Our target was a UPF0033 domain-containing protein from the TACK group: MSSLKIYKELDLTSSSCAGPIGELSSVIDELRDGEAVKVILGDEATKKDITLWSKKKGLKIVQESQEGSKYVLLISK

Our starting binder was an antibody Fv: VH: EVQLVQSGAEVKKPGSSVKVSCKASGYTFTDYYIHWVRQAPGQGLEWIGEIHVAYDRTKYNQKFKDRATLTVDKSTSTAYMELSSLRSEDTAVYYCARLDPFSGIGAMDVWGQGTLVTVSS VL: DIQMTQSPSSVSASVGDRVTITCKASQSVRNHLAWYQQKPGKSPKLLIYKGNNRASGVPSRFSDSGSGTDFTLTISSLQPEDFATYFCQQSFSYPFTFGGGTKVEIK

The two are predicted to dock like this:
Amino acid sequence: MSSLKIYKELDLTSSSCAGPIGELSSVIDELRDGEAVKVILGDEATKKDITLWSKKKGLKIVQESQEGSKYVLLISK
Amino acid sequence: EVQLVQSGAEVKKPGSSVKVSCKASGYTFTDYYIHWVRQAPGQGLEWIGEIHVAYDRTKYNQKFKDRATLTVDKSTSTAYMELSSLRSEDTAVYYCARLDPFSGIGAMDVWGQGTLVTVSS
Amino acid sequence: DIQMTQSPSSVSASVGDRVTITCKASQSVRNHLAWYQQKPGKSPKLLIYKGNNRASGVPSRFSDSGSGTDFTLTISSLQPEDFATYFCQQSFSYPFTFGGGTKVEIK
Repeated sequence: MSSLKIYKELDLTSSSCAGPIGELSSVIDELRDGEAVKVILGDEATKKDITLWSKKKGLKIVQESQEGSKYVLLISK
Repeated sequence: EVQLVQSGAEVKKPGSSVKVSCKASGYTFTDYYIHWVRQAPGQGLEWIGEIHVAYDRTKYNQKFKDRATLTVDKSTSTAYMELSSLRSEDTAVYYCARLDPFSGIGAMDVWGQGTLVTVSS
Repeated sequence: DIQMTQSPSSVSASVGDRVTITCKASQSVRNHLAWYQQKPGKSPKLLIYKGNNRASGVPSRFSDSGSGTDFTLTISSLQPEDFATYFCQQSFSYPFTFGGGTKVEIK
């Protein structure tokens, strides 16, 4: 059970390695305490890149799941 | 100084393979992607693929998927691109370039000097 | 694949001229566009990334405008060292694709 509000959902399943971090970086600047962004990714390597980037930025991955061939992350401050 | 230094020019016959090396220095090799791009004489640039050095994870332009193989040797800080079943239209200068996934640049900021591969009968 | 269309294919210009190069994407790349400069016999050099961000050491006479599908590289006052071929490149989706290039030549 989470008290986090989904601020925005980003479907990045077709994006390149450089695209997801650029998109997420912009959204994270808008994110407030108590909010999360839902990120949908098309491959595991991109998920790993986002996970590493999130940790380096001091962000929290509050939930991760897989929906078929898609990887889903919830990321908060 | 950050550098990518590539192996020398190659002349190949149709049907053979070529393996181009790209040695990195002056930075942490495992923090970057290495991309491979080619340029046929008088032509534009064509992306072949990328390799995530730390995870050995590759992505290929589908045009090259069955013929190109990207690898890395972390102990020598060297990336390799192998292209098989060569044809005359594969004659090009082949470049390696790095991309930092974490800086927000999203572009290839350092390039090797290029390796001319000539395919002729 | 996202097609990148550059125009013009070449331009003849004099030192001091303002040079404008356009790049059109077949679908939105948002701001995930880069510009490279390539001199004869040399590898490409990054000029501009993520729309209008200049790479380190790139003079302020180089600028980009646009987003989505339409981008313009401007050289506000052409210098002798600017005679080169310029390429745009999208990094929004795989495969990475480049424009066909614009050769800037001395008049």

The site comprised the target's Ser14–Cys17 loop, the helix following it, and Asp43 with the helix from Glu44 to Lys56. Antibody residues carry H: or L: for the heavy or light chain, each numbered sequentially, and target residues have no prefix. Every structure and change in binding here was predicted, and none was measured. Each mutant was compared with the best so far, the working design.

We began with H:E50F plus H:K59T, and under this pair the interaction was predicted to be disfavoured. In CDR-H2, H:Glu50 had rested against Cys17, and H:Lys59 had formed a salt bridge with Asp43. The mutant could not be placed reliably. Losing the charge pair may have hurt, but the two substitutions could not be judged separately.

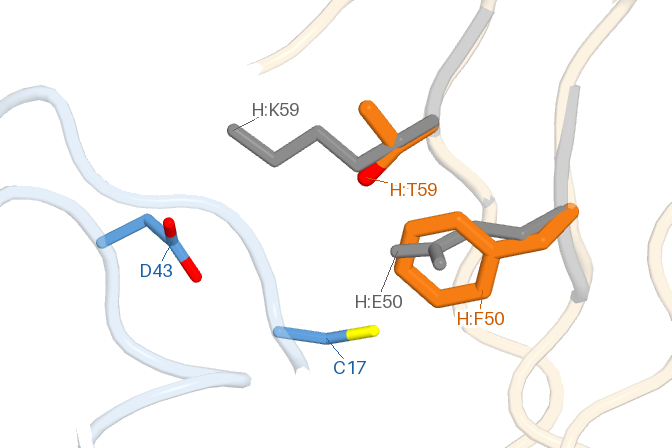
H:E50F and H:K59T are overlaid on the earlier pose beside Cys17 and Asp43, with old side chains gray, new ones orange and target residues blue. The close-ups each come from a single predicted structure, whose polar contacts are dashed; a bond that most other predictions lack is treated as absent in the text.

H:R57L yielded a binder expected to grip about as firmly as the working design. This CDR-H2 arginine had lain against Ala45, while leucine also reached Glu44 and Lys48. The wider contact brought no clear advantage, so we kept the starting sequence.

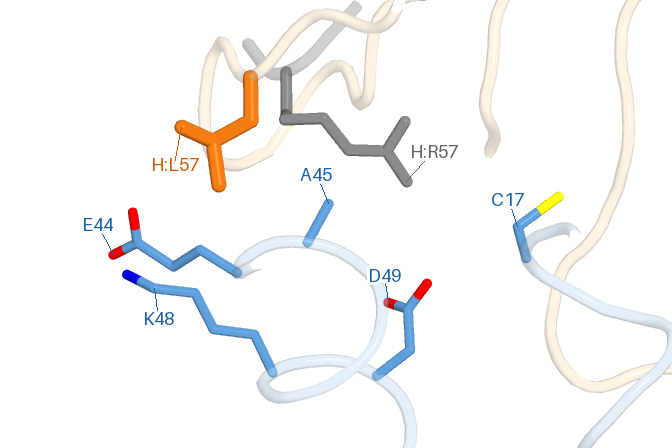
H:R57L is shown with Cys17, Glu44, Ala45, Lys48 and Asp49.

With H:Y55D, also in CDR-H2, the modelled grip was worse. The tyrosine had only grazed Lys48, Asp49 and Leu52, yet the mutant had no dependable pose. Perhaps a negative charge was unwelcome so near Asp49.

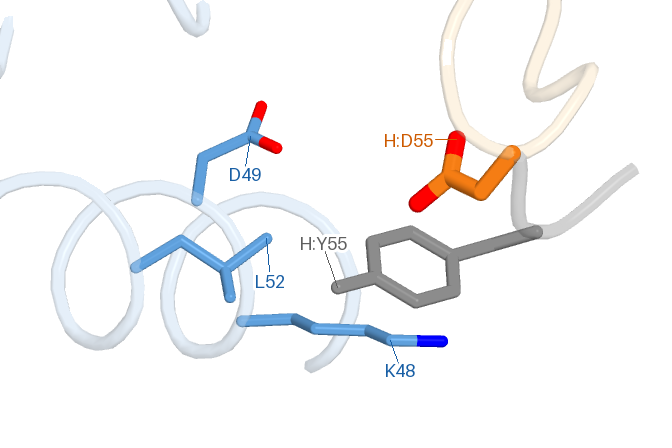
H:Y55D is shown with Lys48, Asp49 and Leu52.

The short version for L:Y94S: binding was predicted to worsen. This CDR-L3 tyrosine had covered Ser16 and Cys17 and hydrogen-bonded to the Cys17 backbone. Serine retained a hydroxyl but probably lacked the reach, although no trustworthy pose emerged to confirm that.

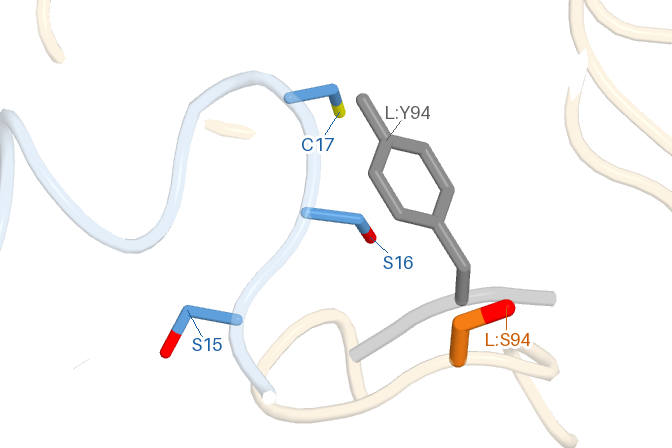
L:Y94S appears beside Ser15, Ser16 and Cys17.

Under H:Y33S, the computed interaction was disfavoured. From CDR-H1, the tyrosine had spanned two parts of the site, touching Cys17 and hydrogen-bonding to Asp49. Serine was presumably too short to do both, though the mutant's placement was uncertain.

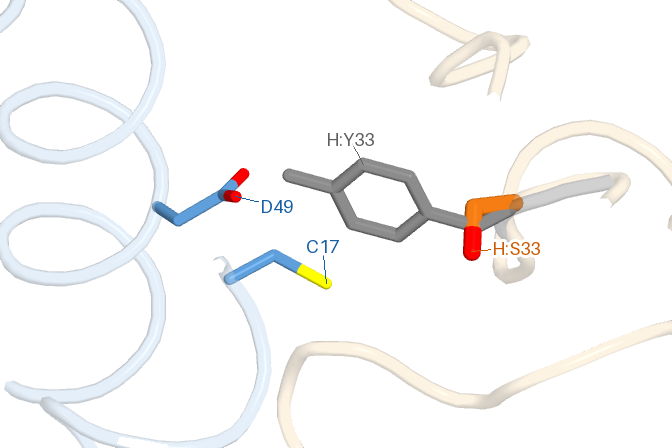
H:Y33S is overlaid on the earlier pose beside Cys17 and Asp49.

L:Y94Q gave a binder predicted to hold less firmly than the working design. Glutamine offered length and hydrogen-bonding groups, but no ring to lay over Ser16 and Cys17. That suggested a role for the aromatic surface, though again we had no reliable structure.

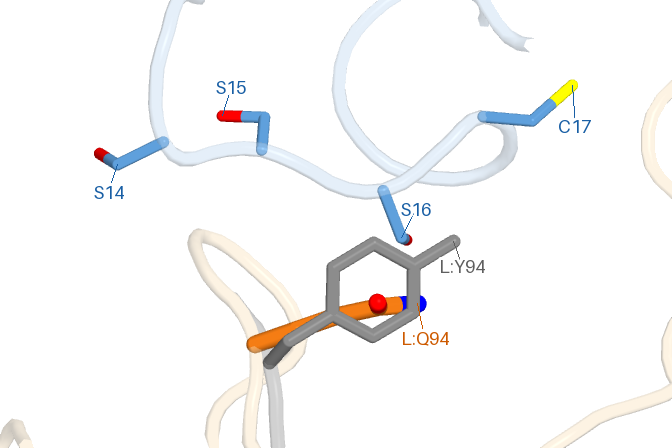
L:Y94Q is shown with the loop from Ser14 to Cys17.

With L:F92W and L:Y94K together, the expected grip was worse. L:Phe92 had bonded to Ser16 backbone to backbone, which tryptophan could in principle also do, while lysine removed the ring of L:Tyr94. The earlier mutants made that ring the natural suspect, but with two substitutions and no settled pose, the cause stayed open.

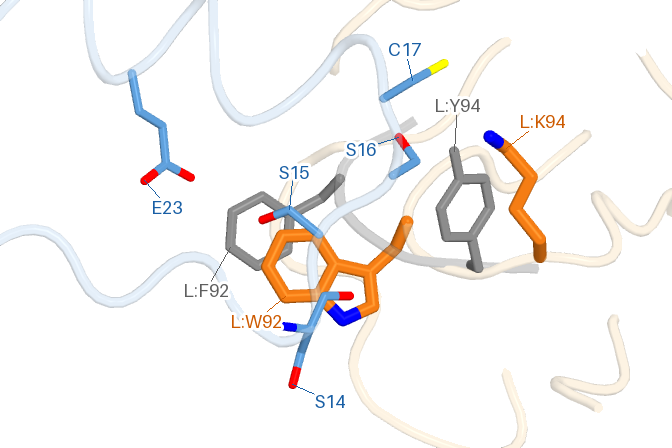
L:F92W and L:Y94K appear with Ser14 to Cys17 and Glu23.

For L:H32Y, the short version was far better predicted binding. The CDR-L1 histidine had touched Gly19 and hydrogen-bonded to Glu23. Tyrosine kept both interactions, reached Ala18 and added a hydrogen bond to the Gly19 backbone. Glycine leaves a helix's backbone exposed, which plausibly suited the longer aromatic side chain. Although H:Tyr33 lost its bond to Asp49 and L:Arg30 its packing against Glu23, this became the working design.

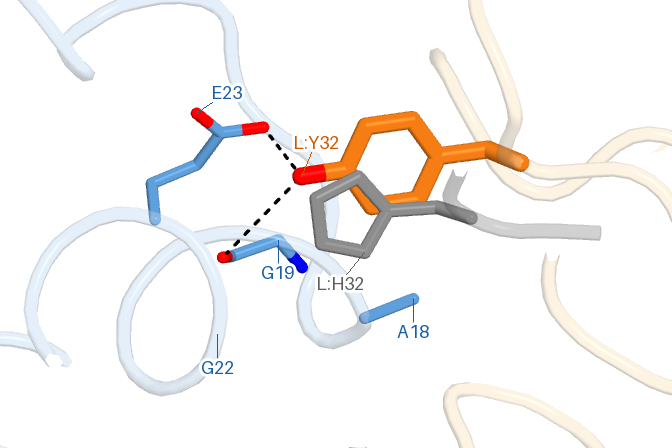
L:H32Y is shown with Ala18, Gly19, Gly22 and Glu23.

Under H:R57L on this background, the modelled interaction was favoured. Here the arginine had touched Ala45 and formed a salt bridge with Asp43. Leucine gave up that bridge and lay against Glu44, Ala45 and Lys48, while H:Tyr33 regained its bond to Asp49. The hydrocarbon parts of those helix residues probably suited leucine. The same substitution had been neutral earlier, when the H:Tyr33 bond was already present, so its value seemed to depend on context. We carried it forward.

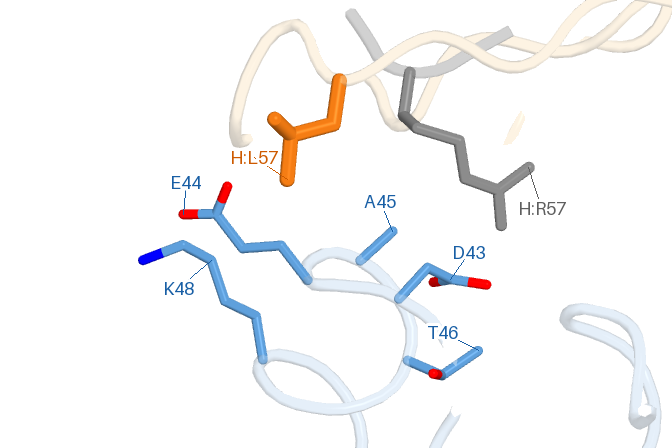
H:R57L appears with Asp43, Glu44, Ala45, Thr46 and Lys48.

H:I105T with L:S93Q yielded a binder computed to grip more firmly than the working design. In CDR-H3, isoleucine had made no steady contact, and threonine just brushed Ala18. In CDR-L3, glutamine skimmed Ser14 and Ser16 as serine had. Elsewhere, H:Phe102 reached Lys56, and L:Tyr32 gained contact with Gly22 and a bond to the Glu23 backbone, while some packing against Ala45 and Asp49 was lost. The benefit may have been indirect, and neither substitution could be credited alone. Both were kept.

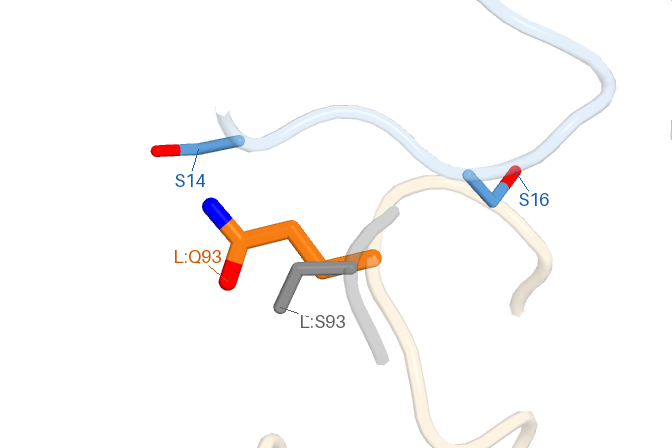
L:S93Q is shown with Ser14 and Ser16.

With L:Y94D, the predicted grip was worse. Aspartate hydrogen-bonded to Ser16 and, backbone to backbone, to Ser14, but gave up the tyrosine's packing and its bond to Cys17. L:Ser91 also lost its bond to Ser16. New polar contacts apparently could not replace the ring, so tyrosine stayed.

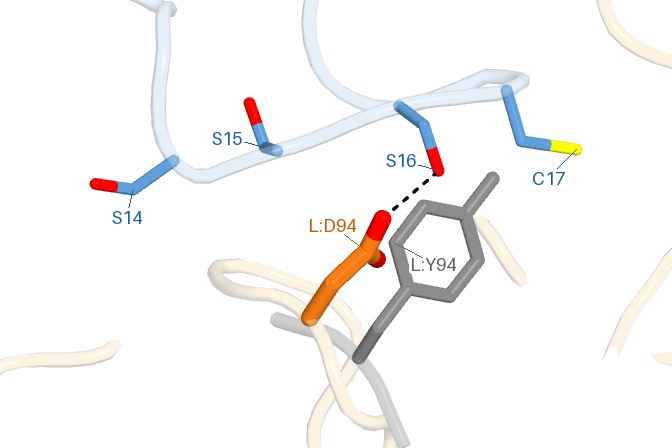
L:Y94D appears beside the loop from Ser14 to Cys17.

L:F96N, in short, was expected to bind worse. The CDR-L3 phenylalanine had pressed against Ser16, and asparagine hydrogen-bonded to it instead. Polar though this loop was, it again seemed to prefer an aromatic surface, and we retained the phenylalanine.

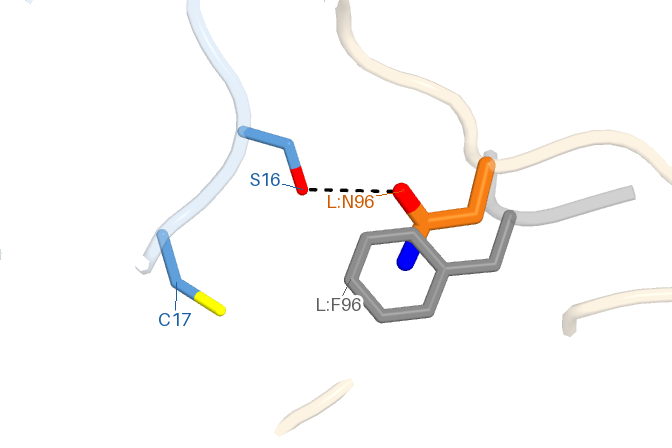
L:F96N is shown with Ser16 and Cys17.

Under L:F92P, the interaction was predicted to be strongly disfavoured. The backbone bond to Ser16 survived, but L:Tyr94 lost its packing against Cys17, and L:Tyr32 against Ala18. Proline restricts backbone geometry and may have disturbed CDR-L3, though the contacts hardly explained so large a drop.

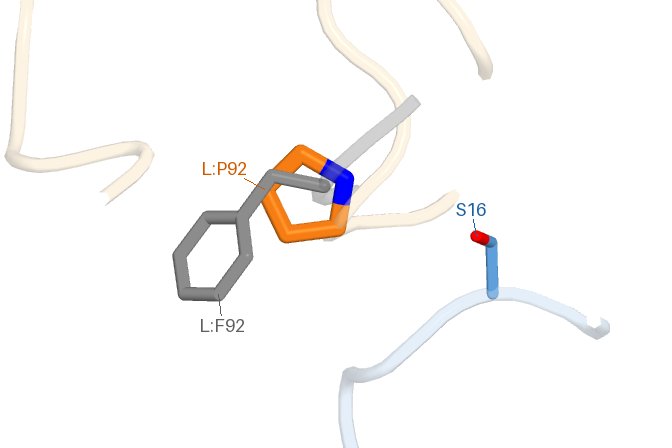
L:F92P appears beside Ser16.

H:T105W produced a binder modelled to hold far less firmly than the working design. Tryptophan, like threonine, only grazed Ala18, but L:Tyr32 lost contact with Ala18 and Gly22. The bulky ring may have crowded that part of the interface while adding little of its own.

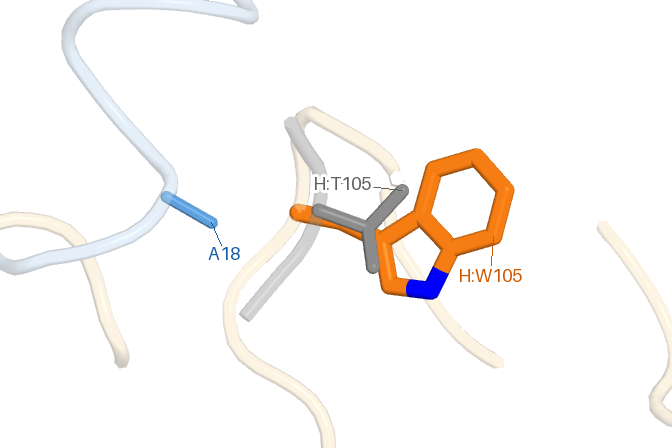
H:T105W is shown with Ala18.

With H:E50K, the computed grip was far worse. Glutamate had lightly touched Cys17, whereas lysine brushed Asp43 and Ala45. H:Lys59 lost its salt bridge with Asp43, and H:Leu99 its contact with Cys17. Possibly the glutamate had helped position H:Lys59, and a second positive charge repelled it.

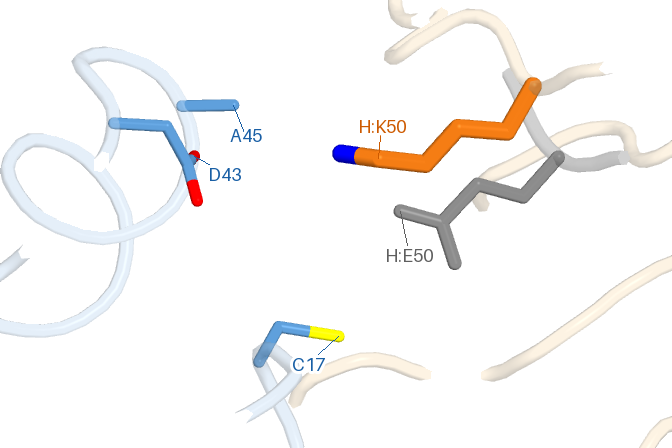
H:E50K appears with Cys17, Asp43 and Ala45.

The best design overall carried L:H32Y, H:R57L, H:I105T and L:S93Q. It had a confidently modelled interface and was predicted to bind far better than the start.

Its sequence was: VH: EVQLVQSGAEVKKPGSSVKVSCKASGYTFTDYYIHWVRQAPGQGLEWIGEIHVAYDLTKYNQKFKDRATLTVDKSTSTAYMELSSLRSEDTAVYYCARLDPFSGTGAMDVWGQGTLVTVSS VL: DIQMTQSPSSVSASVGDRVTITCKASQSVRNYLAWYQQKPGKSPKLLIYKGNNRASGVPSRFSDSGSGTDFTLTISSLQPEDFATYFCQQSFQYPFTFGGGTKVEIK

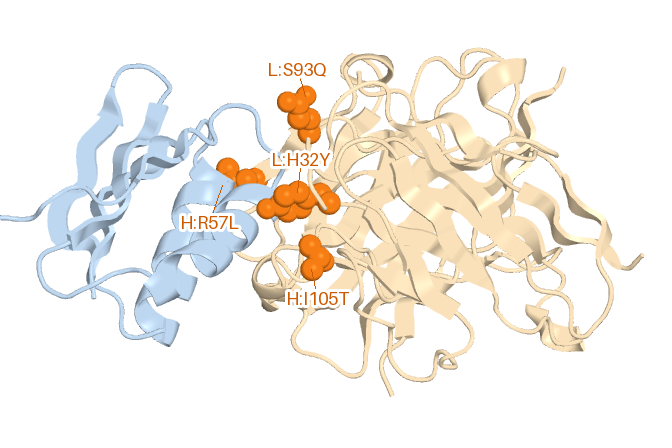
The final complex is shown with the target pale blue, the binder pale orange and side chains that differ from the start as orange spheres.

So what did this target want? The predictions favoured aromatic side chains across the site: L:Tyr32 on the helix from Ala18 to Glu23, L:Tyr94 and L:Phe96 on the loop around Ser16, H:Tyr33 between Cys17 and Asp49, and H:Phe102 against Ile21, Leu52, Trp53 and Lys56. Along Glu44, Ala45 and Lys48, they favoured H:Tyr55 and, once L:Tyr32 was present, the nonpolar H:Leu57. Polar partners completed the interface, with H:Lys59 meeting Asp43, L:Arg30 meeting Glu23, H:His52 meeting Asp49, and the backbones of L:Ser91 and L:Phe92 meeting Ser16. At the margins, H:Thr105 and L:Gln93 were favoured as a pair.

The predictions argued against trading interface rings for polar or charged side chains, even when new hydrogen bonds formed. They weighed heavily against proline at L:92, tryptophan at H:105 and reversing the charge of H:Glu50, all positions whose side chains had made little direct contact with the target.